# Mutating a minibinder against an HxlR family regulator

The target is a DNA-binding HxlR family transcriptional regulator from Methanococcus maripaludis.

Target sequence: MSILKLLSKAYATDVLNLLNERGEMYFGEILNELDIHKSNLSKLLAEIEENGLVSLKEVSENKRMPKKYYKLTKKGLEILNKCNEIEKIQSENE

Starting binder sequence: SEQDELYDVLEHFYAALLKMSDDDVRELRAAIRAIGGDANAIIQLLRENAEIQGARGNTEIAETFKLMAEVLAEDEELARRFNRELQQ

Folding the sequences together gives this model.
Amino acid sequence: MSILKLLSKAYATDVLNLLNERGEMYFGEILNELDIHKSNLSKLLAEIEENGLVSLKEVSENKRMPKKYYKLTKKGLEILNKCNEIEKIQSENE
Amino acid sequence: SEQDELYDVLEHFYAALLKMSDDDVRELRAAIRAIGGDANAIIQLLRENAEIQGARGNTEIAETFKLMAEVLAEDEELARRFNRELQQ
Repeated sequence: MSILKLLSKAYATDVLNLLNERGEMYFGEILNELDIHKSNLSKLLAEIEENGLVSLKEVSENKRMPKKYYKLTKKGLEILNKCNEIEKIQSENE
Repeated sequence: SEQDELYDVLEHFYAALLKMSDDDVRELRAAIRAIGGDANAIIQLLRENAEIQGARGNTEIAETFKLMAEVLAEDEELARRFNRELQQ
């Protein structure tokens, strides 16, 4: 899948912007901020991580599921900035 | 909080489904629907599917389902909430 197709998906740039604004977040925090179905967020985060736009850290807890934390990578920030520049150019020229 | 634990279980569950074959996912979802309101059955289903996936060489999926079953077995309310979420 091309990176442009990934970035055009619903919530894709919203997730990246949220991580840029808030820093490292776990799945439940991202889910609470976005009106997205849980399975769709899981798939989106997996695709974004696979493409190197975010990094994943798992923190193990005794007798609990590990928490997955997501953080914007340098590549992810650079791409997000380009997306925001494109949107800014479009709105300003209208 | 309880919502944090539910979200962690759900995220791991959906991540496991993404790695499974389409046929295995359809069979698991059908078995989940058959459970209905019987939340204790979800724990046994996860154990059974851990064995199935392990036998097929899908060790990471098997370990995820096994850990989920252990977590849910120790928290009846979490198991009920997890099952309710899957029945929607």

All structures and binding effects here are computed predictions, not experimental measurements.

## Trial 1: L18->M + V71->I

May I ask whether L18->M + V71->I is bad news for binding?

Prediction: Yes, it's bad news, so the starting design remains the incumbent, the best so far. On binder helix 1, M18 keeps leucine's contact with target K43 and also reaches A46. On helix 4, I71 lies against target R64 and M65, as valine does. These contacts don't explain the decline.

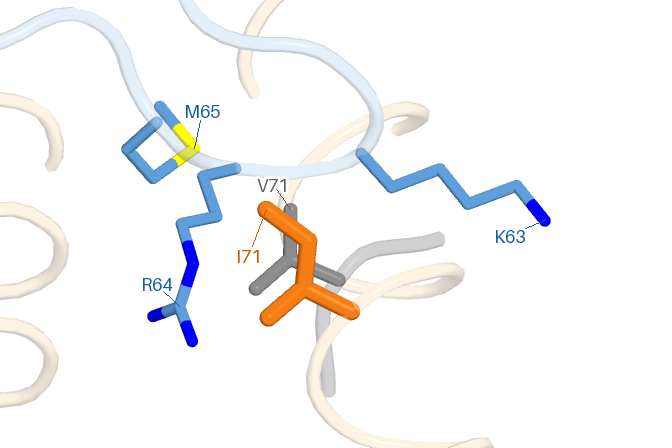
V71->I near target K63, R64 and M65, with the old side chain gray, the new one orange and target residues blue. Here and below, any dashes link polar atoms that lie close in one sampled model; the text goes by what most predictions agree on, which may be fewer bonds.

## Trial 2: E11->D

Is E11->D affinity-enhancing, affinity-reducing or affinity-neutral?

Prediction: Affinity-neutral, and the incumbent stays. On binder helix 1, E11 touches target F27 and K68 and hydrogen-bonds to Y70. The shorter aspartate keeps all this, adding a hydrogen bond to target S42 and a salt bridge to K68. Either acid seems to suit the site.

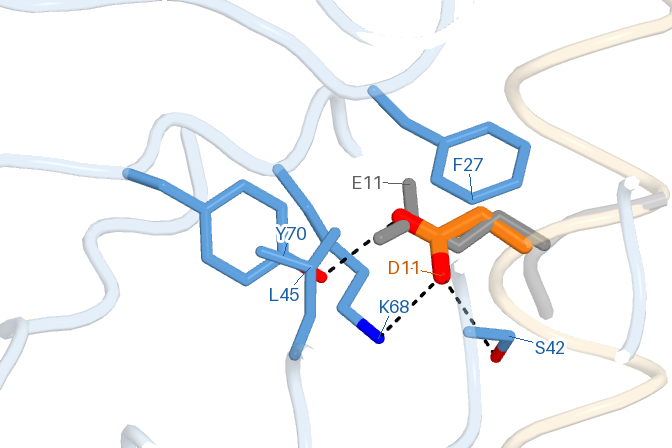
E11->D among target F27, S42, K68 and Y70.

## Trial 3: H12->M + Y14->F

Does H12->M + Y14->F affect how the binder binds the target?

Prediction: It seems to: modelled binding weakens, and the pair is dropped. On binder helix 1, M12 retains target M65 but loses histidine's contacts with P66 and K68, including a hydrogen bond to the P66 backbone. Binder F14, like tyrosine, meets target K38 and S39. Position 12 looks the likelier cause, though neither mutation is isolated.

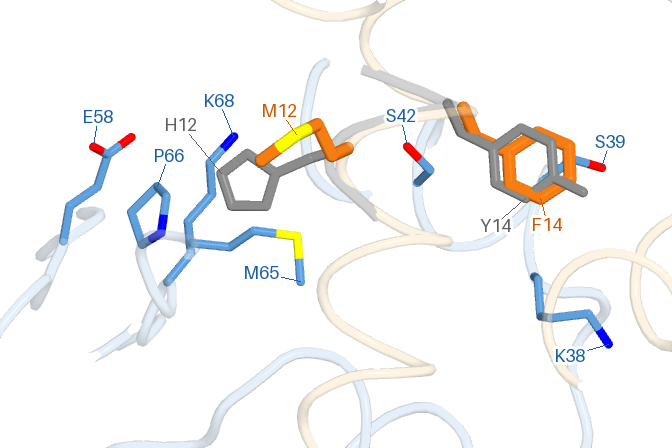
H12->M + Y14->F with target K38, S39, M65, P66 and K68.

## Trial 4: E11->L + H12->M

Any binding penalty from E11->L + H12->M?

Prediction: Yes, a large one is expected, and the incumbent stands. The variant cannot be placed reliably on the target, so its contacts are unknown. Neither hydrophobic replacement offers the polar groups that bond to target Y70 and the P66 backbone, which may be the trouble.

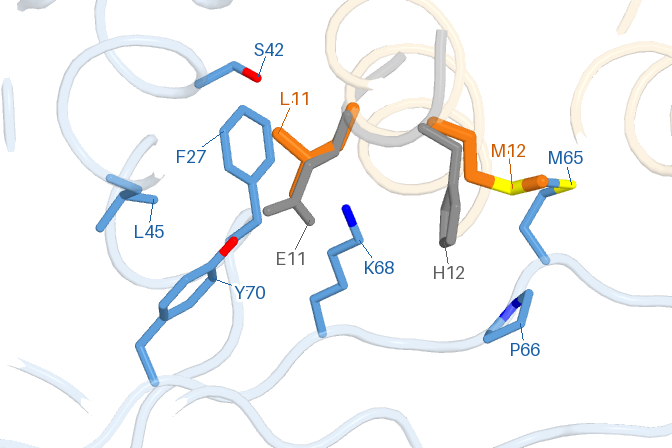
E11->L + H12->M laid onto the earlier design's pose, near target F27, P66, K68 and Y70.

## Trial 5: Y7->T + A15->N

Thinking about Y7->T + A15->N for the binder: worth it?

Prediction: Not for binding; no change is expected, and neither is kept. On binder helix 1, Y7 covers target F27, G28, L31 and K38, whereas the smaller threonine reaches only F27. Binder A15 merely grazes target S42 and K68, while asparagine hydrogen-bonds to S42. A loss and a gain may cancel, or both may matter little.

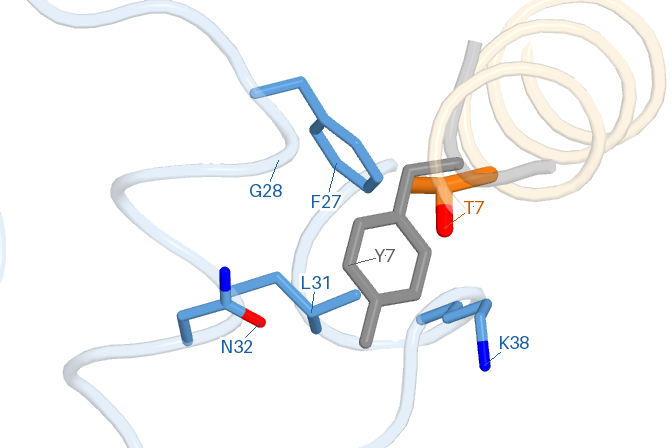
Y7->T beside target F27, G28, L31 and K38.

## Trial 6: E11->R

Would E11->R be bad news for binding?

Prediction: Yes, very bad news, so binder E11 stays. No dependable bound arrangement emerges. Arginine puts a longer, positive side chain where glutamate lies against target K68, so repulsion and crowding are plausible causes.

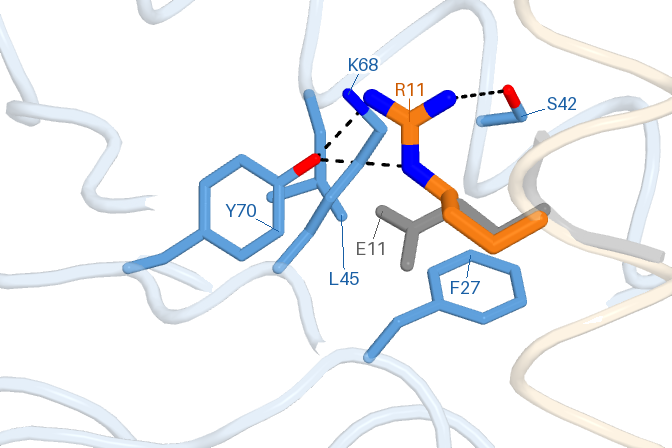
E11->R with target F27, K68 and Y70.

## Trial 7: E11->F + Y14->K

How would you categorise E11->F + Y14->K: affinity-enhancing, affinity-reducing or affinity-neutral?

Prediction: Strongly affinity-reducing, and the pair is discarded. The modelled placement is too uncertain to give contacts. Removing an acid beside target K68 and adding a positive charge near target K38 could both hurt, but their shares cannot be separated.

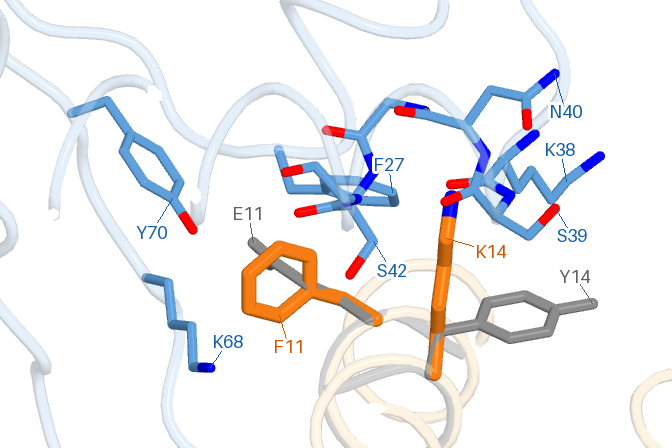
E11->F + Y14->K laid onto the earlier design's pose, near target F27, K38, S39, K68 and Y70.

## Trial 8: E85->R

Can you tell me whether E85->R affects binding?

Prediction: It seems to: computed binding weakens, and the incumbent holds. On binder helix 5, E85 forms a salt bridge with target K38. Arginine instead sets a positive charge near that lysine, probably repelling it, and binder Y7 also loses touch with it.

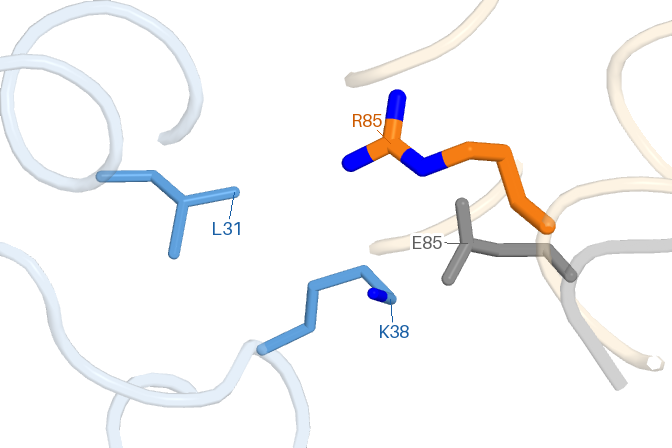
E85->R near target L31 and K38.

## Trial 9: V71->E

Does V71->E carry a binding penalty?

Prediction: None is expected, and no bonus either, so valine stays. Binder position 71 trades packing against target R64 and M65 for a salt bridge with R64. That arginine also gains a bridge to binder E70 but loses one to binder E5, suggesting an exchange of partners with little net benefit.

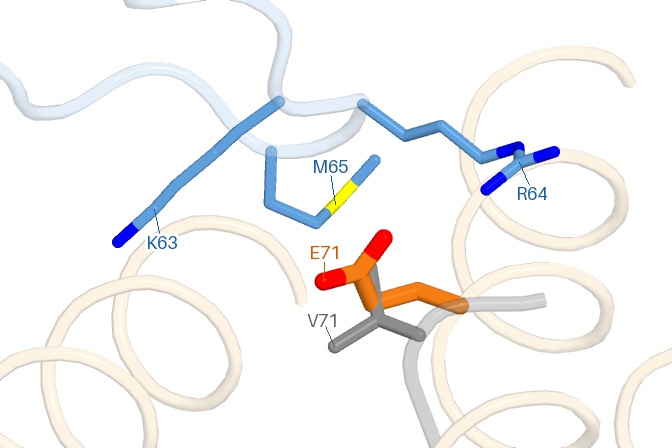
V71->E beside target K63, R64 and M65.

## Trial 10: H12->Y

Is H12->Y worth making?

Prediction: Probably, yes. A gain in binding is predicted, and this variant becomes the incumbent. Binder Y12 preserves histidine's contacts with target M65, P66 and K68, including the P66 backbone hydrogen bond. It also hydrogen-bonds to E58 on a target strand, so the longer reach of its hydroxyl-tipped ring may explain the gain.

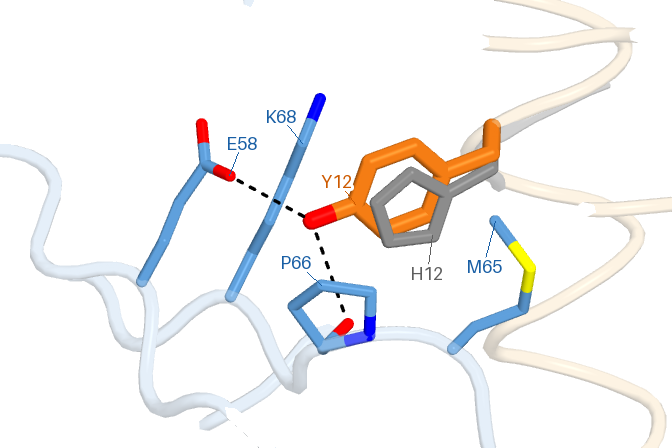
H12->Y among target E58, M65, P66 and K68.

## Trial 11: E11->Q

If you don't mind my asking, is E11->Q bad news for binding?

Prediction: Yes, very bad news, and it is not adopted. Glutamine keeps glutamate's contacts with target F27, K68 and Y70, although binder Y7 loses target F27 and binder E85 loses its packing against target K38. Since the similarly shaped amide fares so poorly while aspartate is tolerated, negative charge is probably what position 11 needs.

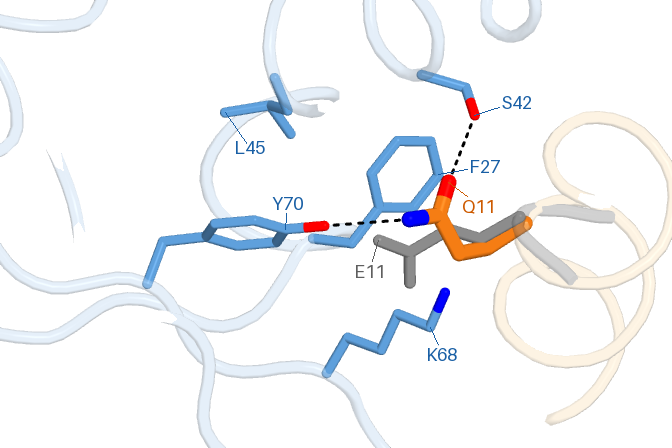
E11->Q beside target F27, K68 and Y70.

## Trial 12: Y7->D + Y14->L

Does Y7->D + Y14->L count as affinity-enhancing, affinity-reducing or affinity-neutral?

Prediction: Affinity-enhancing, and both mutations join Y12 in the new incumbent. Binder D7 gives up tyrosine's broad packing, still touches target G28 and forms a salt bridge with K38. Binder L14 keeps target K38 and S39 and adds S42. Charge pairing, a better fit against this target helix, or both could be responsible.

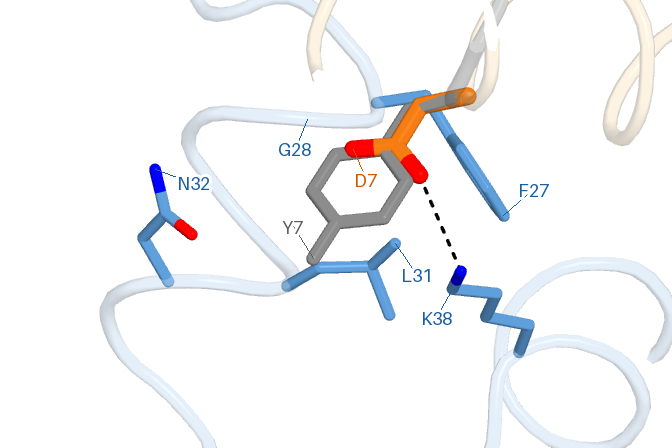
Y7->D near target F27, G28, L31 and K38.

## Trial 13: A15->G

Does A15->G change how well the binder holds the target?

Prediction: It doesn't appear to, and alanine stays. Binder A15 only brushes target S42 and K68, and glycine just skims S42, so there seems to be little interaction to lose.

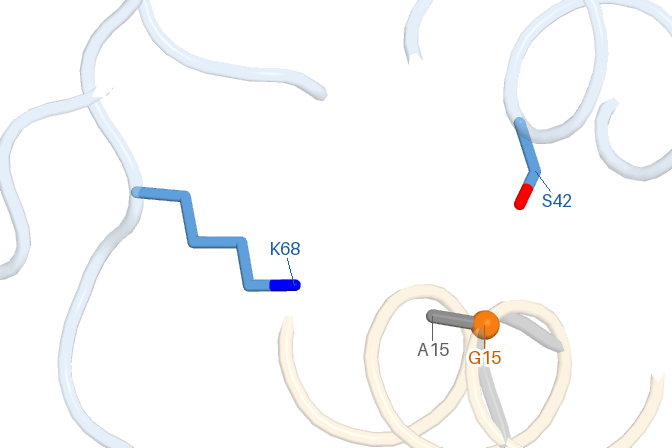
A15->G with target S42 and K68.

## Trial 14: L18->F

Is there a binding penalty from L18->F?

Prediction: Yes, a heavy one is computed, so binder L18 remains. Both side chains rest against target K43, and the contacts leave the drop unexplained. The rigid, bulkier ring may fit less well.

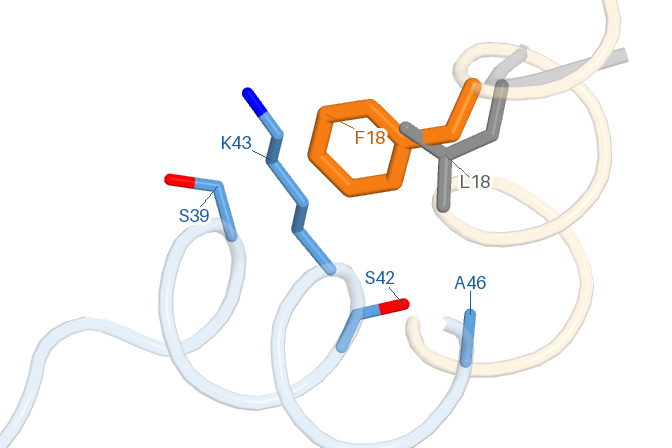
L18->F near target S39, S42, K43 and A46.

## Trial 15: D8->L

Considering D8->L for the binder: worth it?

Prediction: Probably not; binding is predicted to fall, and the incumbent stays. On binder helix 1, leucine replaces a salt bridge to target K67 with packing against M65, P66 and K67. Binder D7 also loses its bridge to target K38, while target R64 switches from binder E5 to E70 and E74. The added contacts apparently do not repay the lost charge pairs.

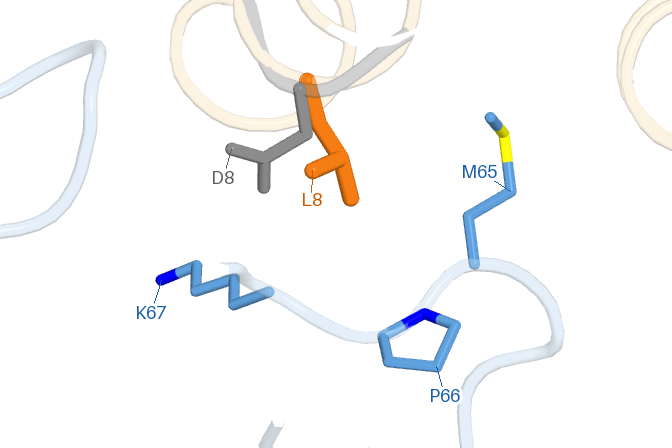
D8->L beside target M65, P66 and K67.

## Trial 16: D7->W

May I ask if D7->W is bad news for binding?

Prediction: Yes, it's bad news, and binder D7 is retained. Tryptophan touches target G28 and L31 but cannot form the salt bridge with K38. Binder Y12 also loses its bond to target E58, and binder L14 its contact with target S39. Lost charge and these indirect changes may both contribute.

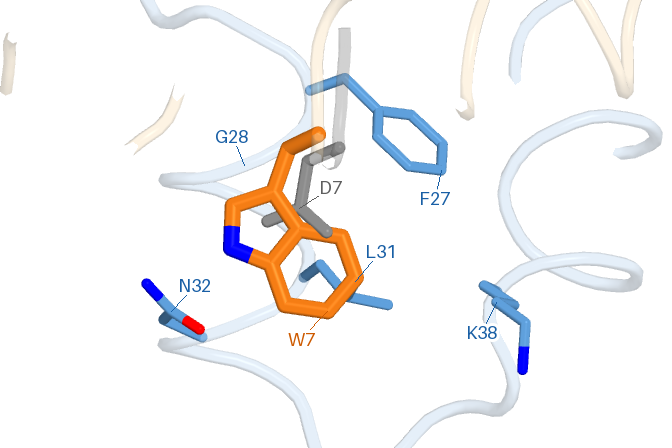
D7->W near target G28, L31 and K38.

## Trial 17: A15->L

Which describes A15->L: affinity-enhancing, affinity-reducing or affinity-neutral?

Prediction: Affinity-neutral, leaving the incumbent in place. Leucine settles against target S42 and K68, which alanine hardly reaches, but binder Y12 loses its hydrogen bond to target E58. The effects may offset each other.

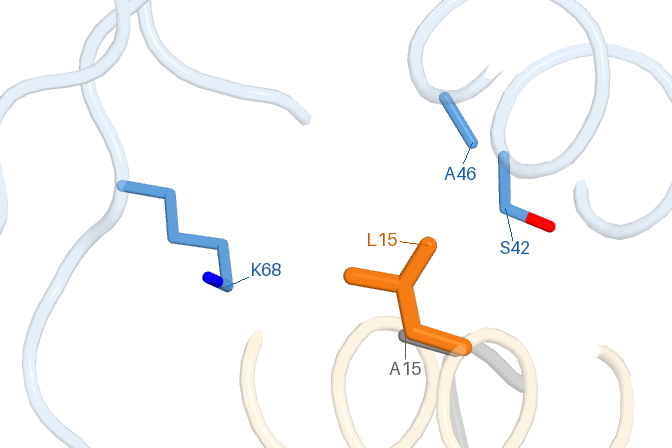
A15->L with target S42, A46 and K68.

## The design with Y7->D + H12->Y + Y14->L

The overall best is the incumbent from trial 12. It is predicted to bind far better than the starting design, and its interface is modelled with confidence.

Final binder sequence: SEQDELDDVLEYFLAALLKMSDDDVRELRAAIRAIGGDANAIIQLLRENAEIQGARGNTEIAETFKLMAEVLAEDEELARRFNRELQQ

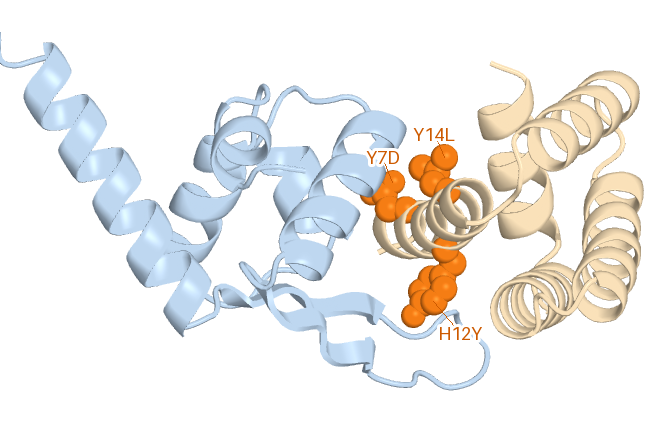
The whole final complex, with the target pale blue, the binder pale orange and the side chains from Y7->D + H12->Y + Y14->L as orange spheres.

## What this target wants from a binder

The predictions favor an acidic face, mostly on binder helix 1, set against the target's lysines and R64. The clearest preference is for an acid at binder position 11, beside target F27, K68 and Y70: glutamate or aspartate serves, and every variant tried without one fares far worse. Binder D7 and E85 pair with target K38, binder D8 with target K67, and binder E5 with target R64.

Around these charges, the predictions favor tyrosine at binder position 12, reaching target E58 and the P66 backbone, and leucine at 18, against target K43. Leucine at 14 belongs to the best design, though its own contribution is untested. Hydrophobic binder residues V9, L67, M68 and V71 gather around M65 in a target loop. Binder position 15 tolerates several side chains without gain, and 71 accepts glutamate.

The predictions argue against neutralising or reversing the acids at binder positions 8, 11 and 85, and against tryptophan at 7 or phenylalanine at 18. Extra packing alone is a poor guide here, particularly when it costs a salt bridge to a target lysine.